Side-chain replacements in an antibody Fv designed against BolA

The target is the cell division protein BolA: MTQILKGPVATEIETRLQNALTPQQLAVTDDSEKHRGHAGHDGSGESHFTVDIVSDHFTGQSRVARQRMVNAALADLLRDKVHALAIKARAPGEA

The starting Fv, numbered sequentially along each chain, is: VH: QVQLVQSGAEVKKPGESVKVSCKASGYTFTDYSMHWVRQAPGQGLEWMGWILVIIDRAQYNEKFKGRVTITADKSTSTAYMELSSLRSEDTAVYYCARRSLYDAYWGQGTTVTVSS VL: DIQMTQSPSSLSASVGDRVTITCKASQNINTALAWYQQKPGKAPKLLISSASSLASGVPSRFSGSGSGTDFTLTISSLQPEDFATYFCQQYFKAPWTFGQGTKVEIK

Computed backbone of the complex, before any changes:
């Protein structure tokens, strides 16, 4: 699989999730370009992300609990760098 | 650098409980999950469960549900595994492991012997 | 539970030999497979994650391949320190399960 170039914020998101949640699958998409020029977007790089993650930590957990786990792993980044985060969190075997 | 140091060997009787500690050093304890894995004499490895340390949330292999409790003390950077209602088939070496996606560090193992 | 079956259960080889160990999962685990080395009296050591990604500090003579249900660990030129038991492990779905192991003995 060809690796897509990633900025430093996307790389840090990946590292933190890999360290904390040992994901079976992880995709971090930088959506910042799609949001450039919209109201509220400041034009800086690496501010909007989609995280698609599969982890056993999510087995038996509500959608809200899964989002809390991801948010906890990323806490400083969410406060300091990330303006918007979309989370797709699944347990193994879920569609 | 990264070290996981476990408590010493235990000899127990059936029906008792054992609590094994795993002291972590050389890294930020709350950035990682911690796993517990055991190995009976001459046998393979058996995953017991894990804990997401930052929110103190554990998940277990269903085989052990009701008998195993995995906890973490952030102030001492120490993880614990407690196994209750011990049986002779629980005789094993118990390991803690910090497993990220691409790295793993293991404690030295704690031998628990359950005999009458 | 996902069963992991290794073969062979043991093998003997000479220093410098190419060694191949296989691991079969009872269902598709994509690439969520790790390989470990364990020496007598020691904790396991991670060699490979994600089927083919070499762990930090692991010699390049170790390599992994496969996806789905069939996986292979290869040691390209066996060294005396490679005497050990090797385990595959799936982390696709809890409970995480290990193969029974392959004991590699040096002649």
């Amino acid at each position: 699989m060809t690796q897509i170039l990633k900025g430093p914020v996307a790389t840090e998101i990946e590292t933190r999730l890999q360290n904390a949640l040992t994901p079976q699958q992880l995709a971090v998409t930088d959506d910042s370009e799609k949001h450039r020029g919209h109201a509220g977007h400041d034009g800086s790089g690496e501010s909007h992300f989609t995280v698609d993650i599969v982890s056993d930590h999510f087995t038996g957990q509500s959608r809200v609990a899964r989002q809390r786990m991801v948010n906890a792993a990323l806490a400083d980044l969410l406060r300091d760098k990330v303006h918007a985060l979309a989370i797709k969190a699944r347990a193994p075997g879920e569609a | 650098q990264v070290q996981l140091v476990q408590s010493g060997a235990e000899v127990k009787k059936p029906g008792e409980s054992v609590k094994v500690s795993c002291k972590a050093s050389g890294y930020t304890f709350t950035d990682y999950s911690m796993h517990w894995v055991r190995q009976a004499p001459g046998q393979g490895l058996e995953w017991m469960g894990w804990i997401l340390v930052i929110i103190d949330r554990a998940q277990y292999n269903e085989k052990f549900k009701g008998r195993v409790t995995i906890t973490a003390d952030k102030s001492t950077s120490t993880a614990y595994m407690e196994l209750s209602s011990l049986r002779s088939e629980d005789t094993a070496v118990y390991y803690c492991a910090r497993r990220s996606l691409y790295d793993a560090y293991w404690g030295q193992g704690t031998t628990v012997t359950v005999s009458s | 539970d996902i069963q992991m079956t290794q073969s062979p259960s043991s093998l003997s080889a000479s220093v410098g030999d190419r060694v191949t160990i296989t691991c079969k999962a009872s269902q598709n685990i994509n690439t969520a497979l790790a390989w470990y080395q364990q020496k007598p009296g020691k904790a396991p050591k991670l060699l490979i994650s994600s089927a083919s990604s070499l762990a930090s500090g692991v010699p390049s003579r170790f390599s992994g391949s496969g996806s789905g249900t069939d996986f292979t660990l290869t040691i390209s030129s066996l060294q005396p320190e490679d005497f050990a038991t090797y385990f595959c492990q799936q982390y696709f779905k809890a409970p995480w399960t290990f193969g029974q192991g392959t004991k590699v003995e040096i002649k």

All structures and binding outcomes described here are computed rather than measured.

The first variant changes light-chain Phe92 to Asp. According to the model, this replacement likely diminishes binding. The phenylalanine, in CDR-L3, only grazes target Gln24, Asp56 and Pro92, yet with aspartate the complex cannot be modelled reliably. The position may need a large side chain, and a carboxylate may be unwelcome near target Asp56. The starting design remains the parent, the best design so far and the basis of the next variant.

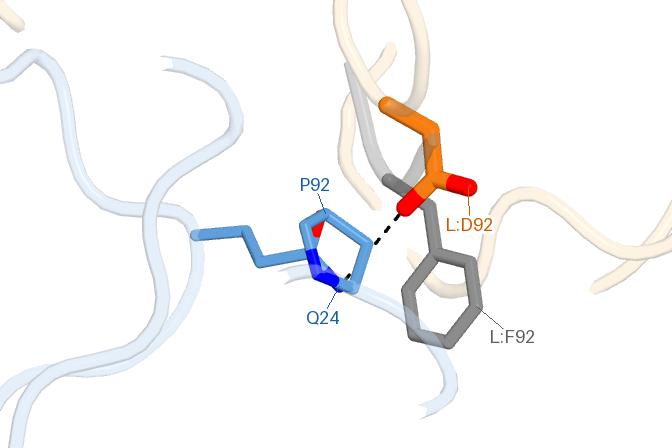
Light-chain Phe92 to Asp beside target Gln24 and Pro92, with the old side chain gray, the new one orange and target residues blue. These views use one predicted model apiece and draw its polar contacts as dashes; only those that persist from model to model count as bonds in the text.

For heavy-chain Ile55 to Trp with light-chain Tyr91 to Asp, the prediction is much poorer binding. In the parent, Ile55 of CDR-H2 rests against Met69 on a target helix, and the Tyr91 backbone hydrogen-bonds to target Gln24. The variant has no dependable pose, so crowding by the indole and an ill-placed charge are only possible explanations.

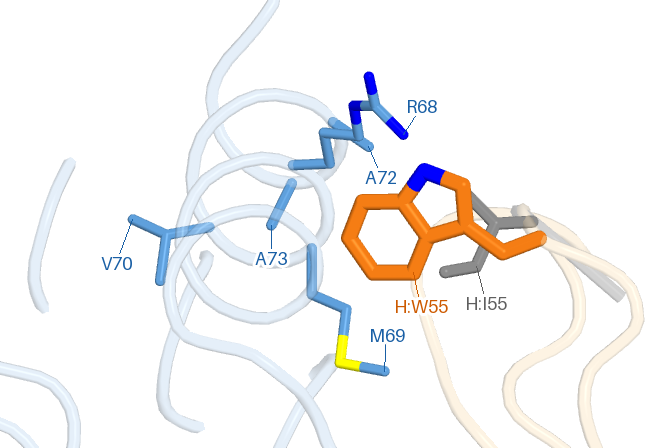
Heavy-chain Ile55 to Trp, laid onto the parent's pose, near target Arg68, Met69 and Ala72.

The variant combining heavy-chain Arg99 to His with light-chain Tyr91 to Phe and Ala94 to Pro looks, as modelled, like a far worse binder than the parent. Arg99 of CDR-H3 only brushes target Thr22, whereas the backbones of Tyr91 and Ala94 hydrogen-bond to target Gln24 and Asp56, respectively. Proline lacks an amide hydrogen and could not donate the latter bond, but the uncertain pose and combined replacements leave this cause unproven.

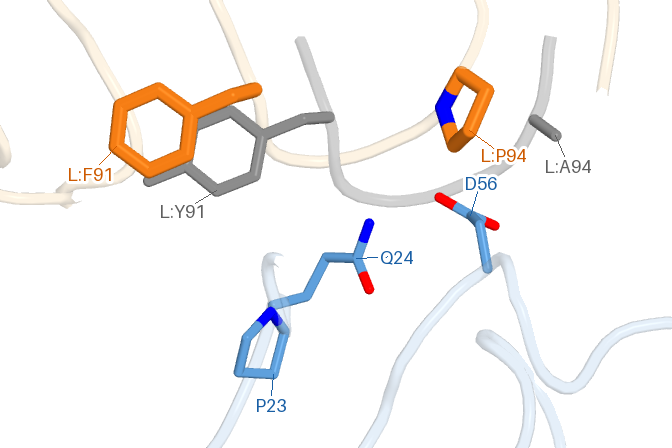
Light-chain Ala94 to Pro and Tyr91 to Phe near target Pro23, Gln24 and Asp56.

The model indicates that heavy-chain Trp50 to Lys with Gln59 to Ser likely weakens binding. Both original CDR-H2 residues lie against target His57. Trp50 also hydrogen-bonds to it and contacts target Asp56, while Gln59 bonds to the backbone of target Thr59. No reliable pose emerges, but lysine lacks the flat indole surface and serine may be too short to reach.

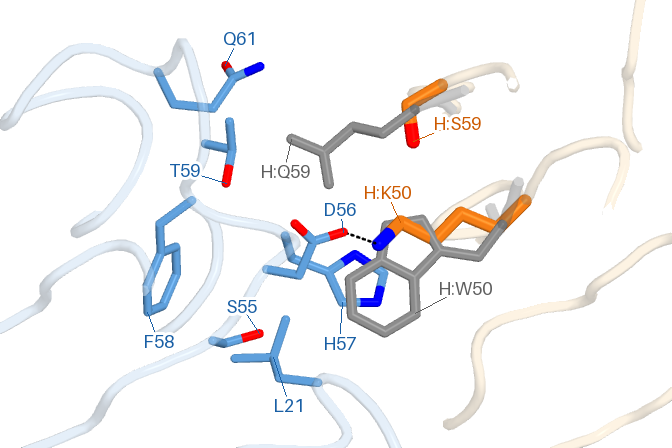
Heavy-chain Trp50 to Lys and Gln59 to Ser near target Asp56, His57 and Thr59.

With heavy-chain Asp31 to Asn, Gln59 to Glu and Tyr102 to Ala, the computed result is much poorer binding. In the parent, Asp31 of CDR-H1 skims target Asn19 and Ala20, and Tyr102 of CDR-H3 leans on target Gln18. Alanine removes that ring, and glutamate cannot donate glutamine's hydrogen bond to the target backbone. Either loss could matter, although the variant cannot be placed with confidence.

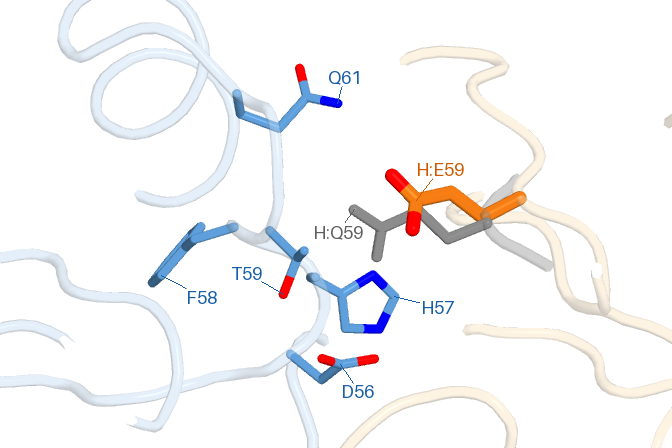
Heavy-chain Gln59 to Glu near target Asp56, His57 and Thr59.

A variant carrying heavy-chain Leu52 to His, Arg99 to Tyr and Ser100 to Thr appears in the prediction to bind far worse than the parent. Leu52 sits on a nonpolar patch of target Ala20, Leu21 and Met69, and Ser100 meets target Asn19. A polar imidazole may suit that patch poorly, but there is no trustworthy pose and the effects cannot be separated.

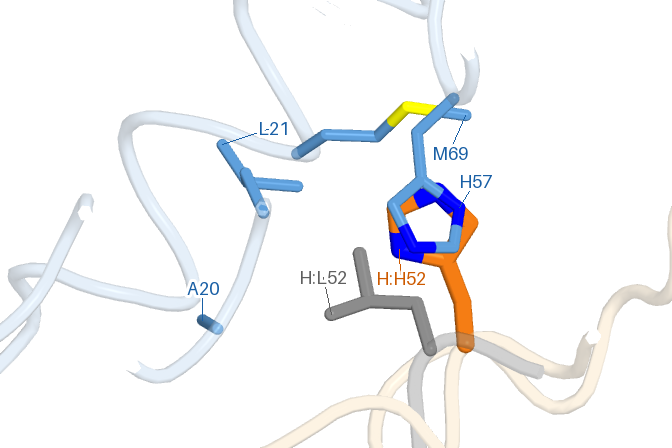
Heavy-chain Leu52 to His, laid onto the parent's pose, near target Ala20, Leu21 and Met69.

By the model's account, light-chain Phe92 to Val likely reduces binding greatly. As with aspartate, the complex has no settled arrangement. Because valine is uncharged and nonpolar, charge cannot explain both results. The aromatic ring seems to matter more than its marginal contacts suggest.

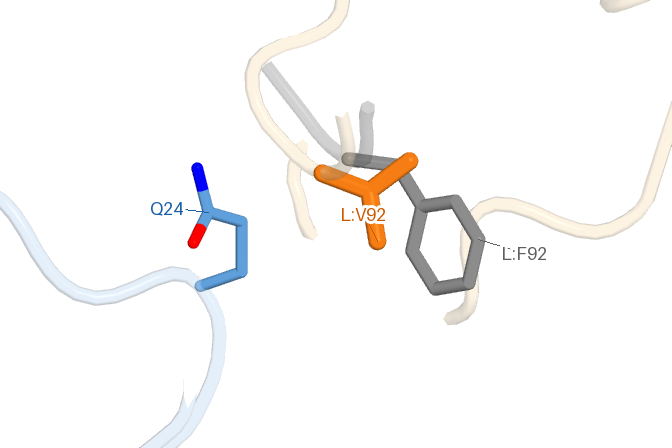
Light-chain Phe92 to Val, laid onto the parent's pose, beside target Gln24.

For heavy-chain Leu52 to Phe with Ser100 to Thr, predicted binding is essentially unaffected. Phenylalanine keeps the contacts with target Ala20, Leu21 and Met69, while threonine only grazes target Gln18, Asn19 and Thr22. Heavy-chain Ser33 gains a hydrogen bond to the target Ala20 backbone, but heavy-chain Leu101 loses its packing and backbone bond with target Gln18. These shifts may cancel, and the parent is retained. Since Thr100 is tolerated here, His52 or Tyr99 is the likelier cause of the earlier loss.

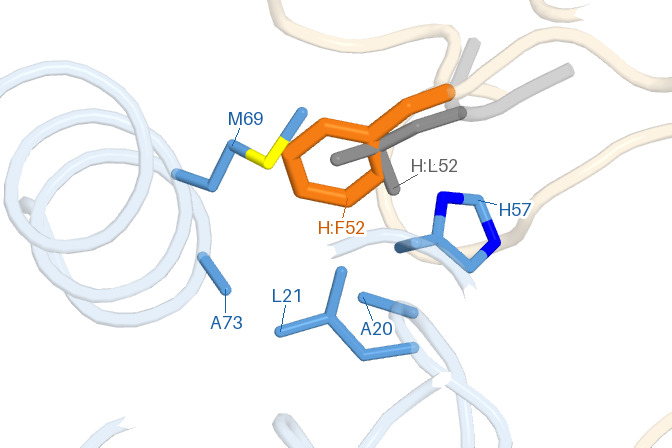
Heavy-chain Leu52 to Phe near target Ala20, Leu21 and Met69.

The heavy-chain Arg57 to Ile variant looks, in the model, like a far better binder than the parent. This CDR-H2 arginine touches and hydrogen-bonds to target Gln61, whereas isoleucine settles against target Met69. Elsewhere, light-chain Trp96 gains contact with target His57, while heavy-chain Trp50 and Leu52 lose contact with target Asp56 and Leu21, respectively. Covering the methionine with a compact nonpolar group is plausibly worth more than a polar bond from a flexible, charged side chain. This variant becomes the parent.

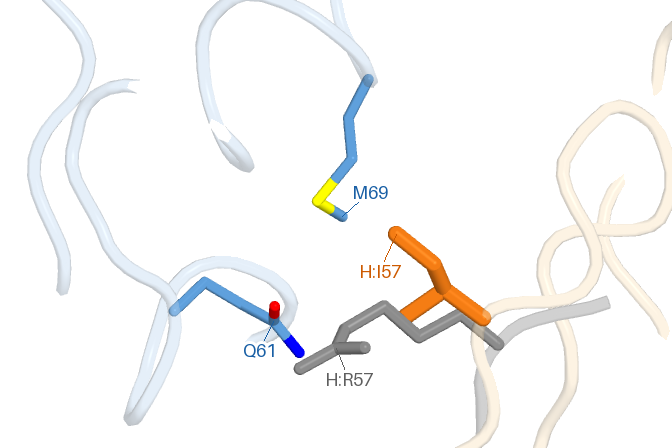
Heavy-chain Arg57 to Ile beside target Gln61 and Met69.

The model suggests that heavy-chain Ala58 to Thr with light-chain Ala94 to Ser likely enhances binding. Thr58 just reaches target Gln61, where alanine has no steady contact, and Ser94 preserves the backbone bond to target Asp56. Light-chain Phe92 takes over from Tyr91 in packing against target Gln24, and heavy-chain Trp50 loses its hydrogen bond to target His57. These shifts do not clearly explain the gain. Both replacements are carried forward.

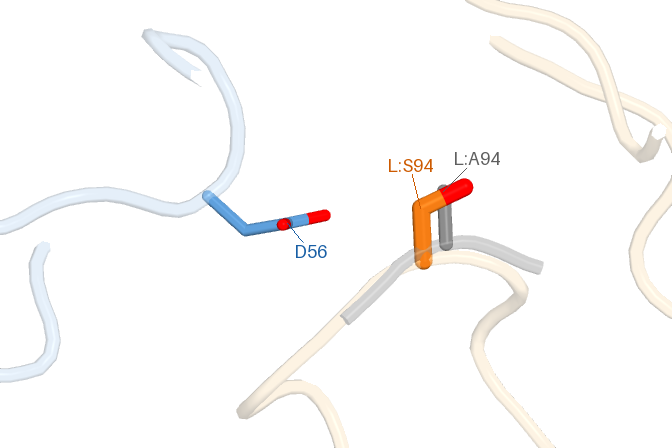
Light-chain Ala94 to Ser beside target Asp56.

For heavy-chain Asp31 to Glu and Leu101 to Ser with light-chain Trp96 to Asn, the computed outcome is improved binding. The longer Glu31 reaches target Arg16 and hydrogen-bonds to target Asn19. Ser101 gives up leucine's contact with target Thr22 but keeps the backbone bond to target Gln18, and its hydroxyl bonds to that residue's backbone and side chain. Asn96 retains the bond to target Asp56 without tryptophan's packing on target Thr22 and His57, and the heavy-chain Thr58 backbone now bonds to target Gln61. Better polar pairing along the target helix may underlie the gain, though no replacement is isolated. All three enter the parent.

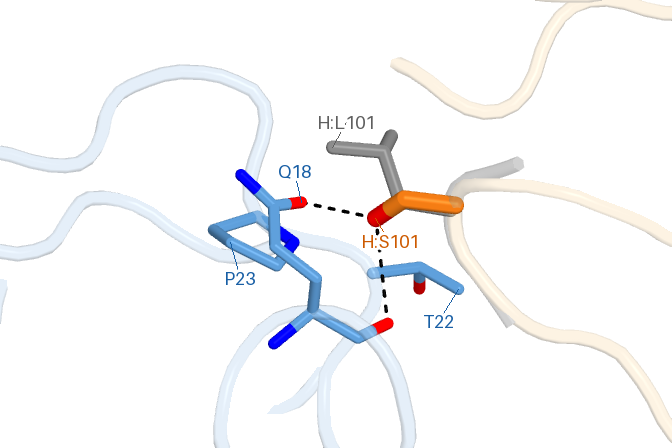
Heavy-chain Leu101 to Ser near target Gln18, Thr22 and Pro23.

The variant with heavy-chain Ile57 to Asn and Gln59 to Glu plus light-chain Phe92 to Gly is modelled as a far worse binder than the parent. Asn57 still meets target Met69, but with a polar amide. Glu59 loses the bonds to the backbone of target Asp56 and Thr59, and Gly92 loses both the backbone bond to target Gln24 and close packing on target Gln24 and Pro92. The result fits the earlier losses at heavy-chain 59 and light-chain 92 without singling out either.

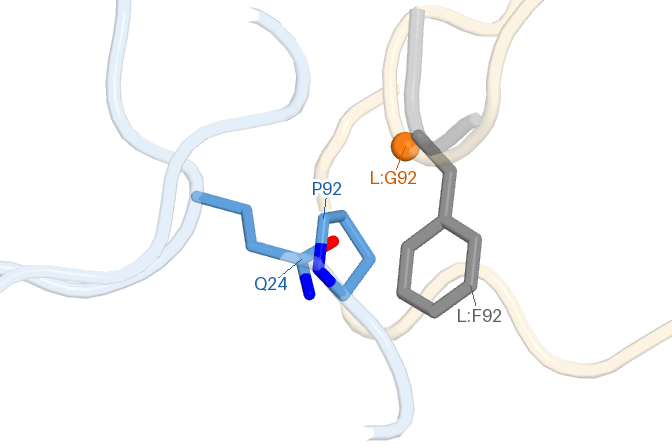
Light-chain Phe92 to Gly beside target Gln24 and Pro92.

According to the prediction, heavy-chain Ile55 to Asn and Ser101 to Leu with light-chain Phe92 to Asp likely diminish binding sharply. Ile55 spans target Arg68, Met69 and Ala72, of which asparagine keeps only Ala72. Leu101 forfeits the hydroxyl bonds to target Gln18, and Asp92 holds target Pro92 but releases target Gln24. Each replacement thins a different part of the interface, so all may contribute.

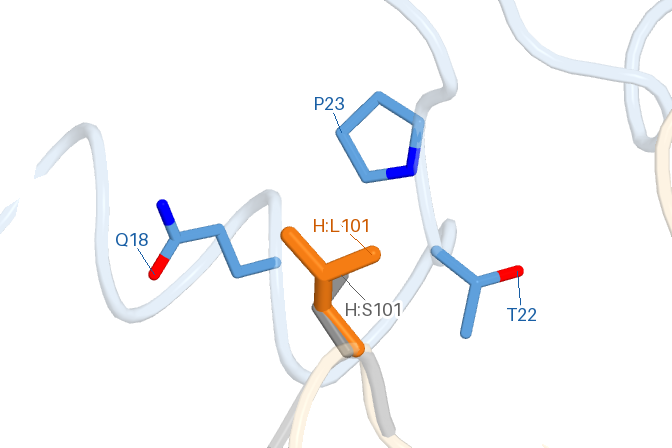
Heavy-chain Ser101 to Leu near target Gln18, Thr22 and Pro23.

With heavy-chain Ser33 to Ile and Ser101 to Leu, the expected result is much poorer binding. Ser33 of CDR-H1 hydrogen-bonds to target His57 and the target Ala20 backbone, whereas isoleucine merely rests on that histidine. Leu101 touches target Gln18 and Thr22 without hydrogen bonding, and heavy-chain Glu31 and Tyr32 lose their bonds to target Asn19. The bulkier side chains may displace these loops from the target helix.

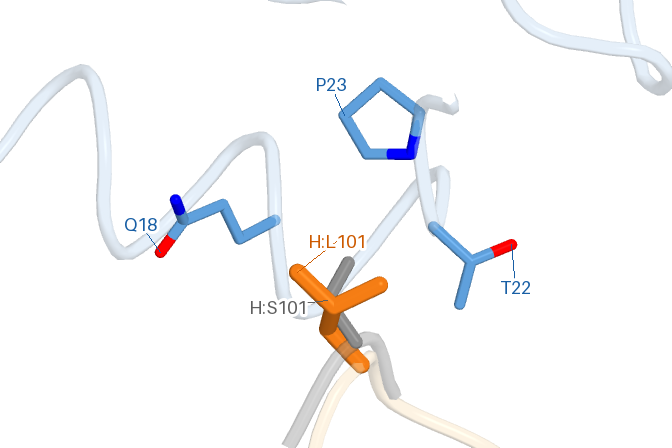
Heavy-chain Ser101 to Leu, drawn with target Gln18, Thr22 and Pro23.

The variant joining heavy-chain Ser33 to Ala and Ile57 to Pro with light-chain Ser94 to Arg looks, as computed, like a worse binder than the parent. Ala33 lacks serine's hydrogen bonds, Pro57 scarcely reaches target Met69, and neighbouring Thr58 loses its bond to target Gln61. Arg94 keeps the backbone bond to target Asp56 but loses the side-chain one. Its new contact with target Thr59 apparently does not offset these losses.

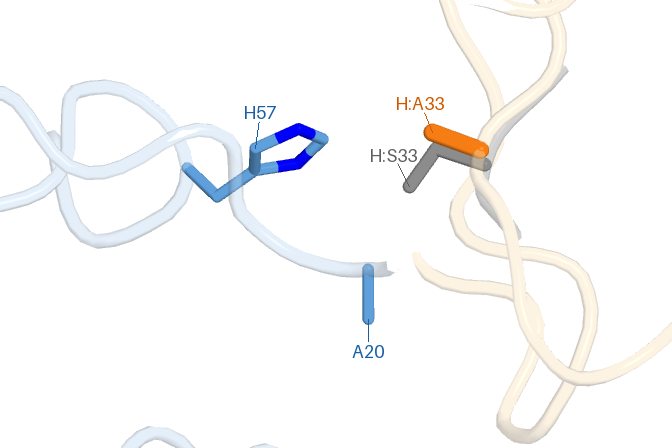
Heavy-chain Ser33 to Ala beside target Ala20 and His57.

The model indicates that light-chain Lys93 to Gly likely has no appreciable effect on binding. This CDR-L3 lysine only brushes target Asp56, and glycine makes no lasting contact. Light-chain Ser94 gains contact with target Thr59 as light-chain Phe92 loses its backbone bond to target Gln24. The lysine side chain thus seems to contribute little, and the parent is kept.

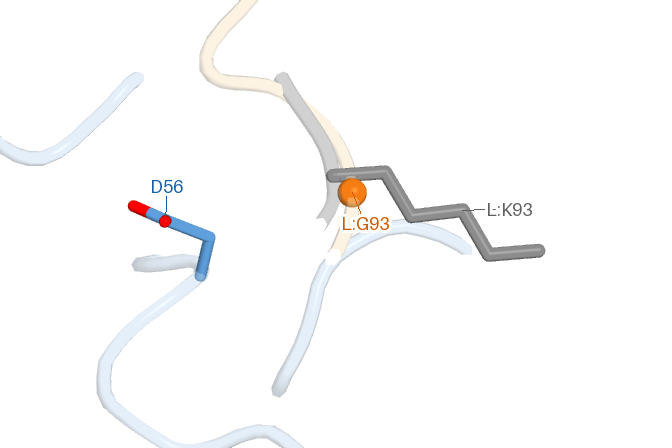
Light-chain Lys93 to Gly beside target Asp56.

The best design overall carries heavy-chain Asp31 to Glu, Arg57 to Ile, Ala58 to Thr and Leu101 to Ser, with light-chain Ala94 to Ser and Trp96 to Asn. It has a confidently modelled interface and is predicted to bind far better than the starting Fv. Its sequence is: VH: QVQLVQSGAEVKKPGESVKVSCKASGYTFTEYSMHWVRQAPGQGLEWMGWILVIIDITQYNEKFKGRVTITADKSTSTAYMELSSLRSEDTAVYYCARRSSYDAYWGQGTTVTVSS VL: DIQMTQSPSSLSASVGDRVTITCKASQNINTALAWYQQKPGKAPKLLISSASSLASGVPSRFSGSGSGTDFTLTISSLQPEDFATYFCQQYFKSPNTFGQGTKVEIK

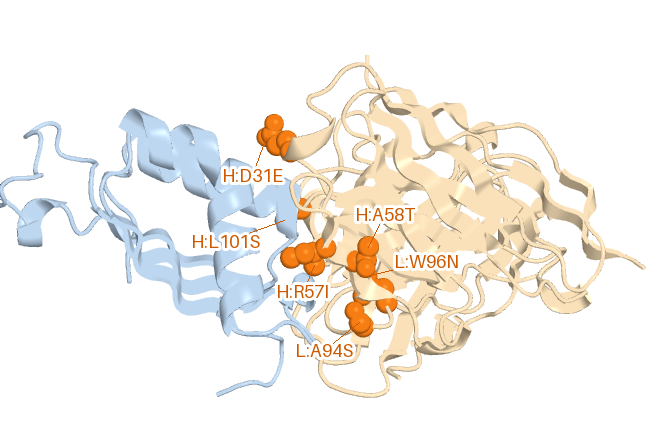
The final complex, with BolA pale blue, the Fv pale orange and side chains that differ from the start as orange spheres.

Taken together, the predictions favor nonpolar cover over target Leu21, Met69 and Ala72, supplied by heavy-chain Trp50, Leu52, Ile54, Ile55 and Ile57. Isoleucine at 57 is the only gain traced to a single replacement, and phenylalanine appears tolerated at 52. Along the target helix from Arg16 to Ala20, they favor hydrogen-bonding partners: small serines at heavy-chain 33 and 101, together with Glu31 and Tyr32, with Tyr102 packed alongside. Around target Asp56, they favor neutral donors at heavy-chain Gln59 and light-chain Ser94 and Asn96, and beside target Gln24 they favor the ring of light-chain Phe92.

The predictions argue most directly against a small or acidic residue at light-chain 92. On the weaker evidence of combined replacements, they also disfavor glutamate at heavy-chain 59, polar residues facing target Met69, bulky nonpolar residues at heavy-chain 33 and 101, and proline at heavy-chain 57 or light-chain 94.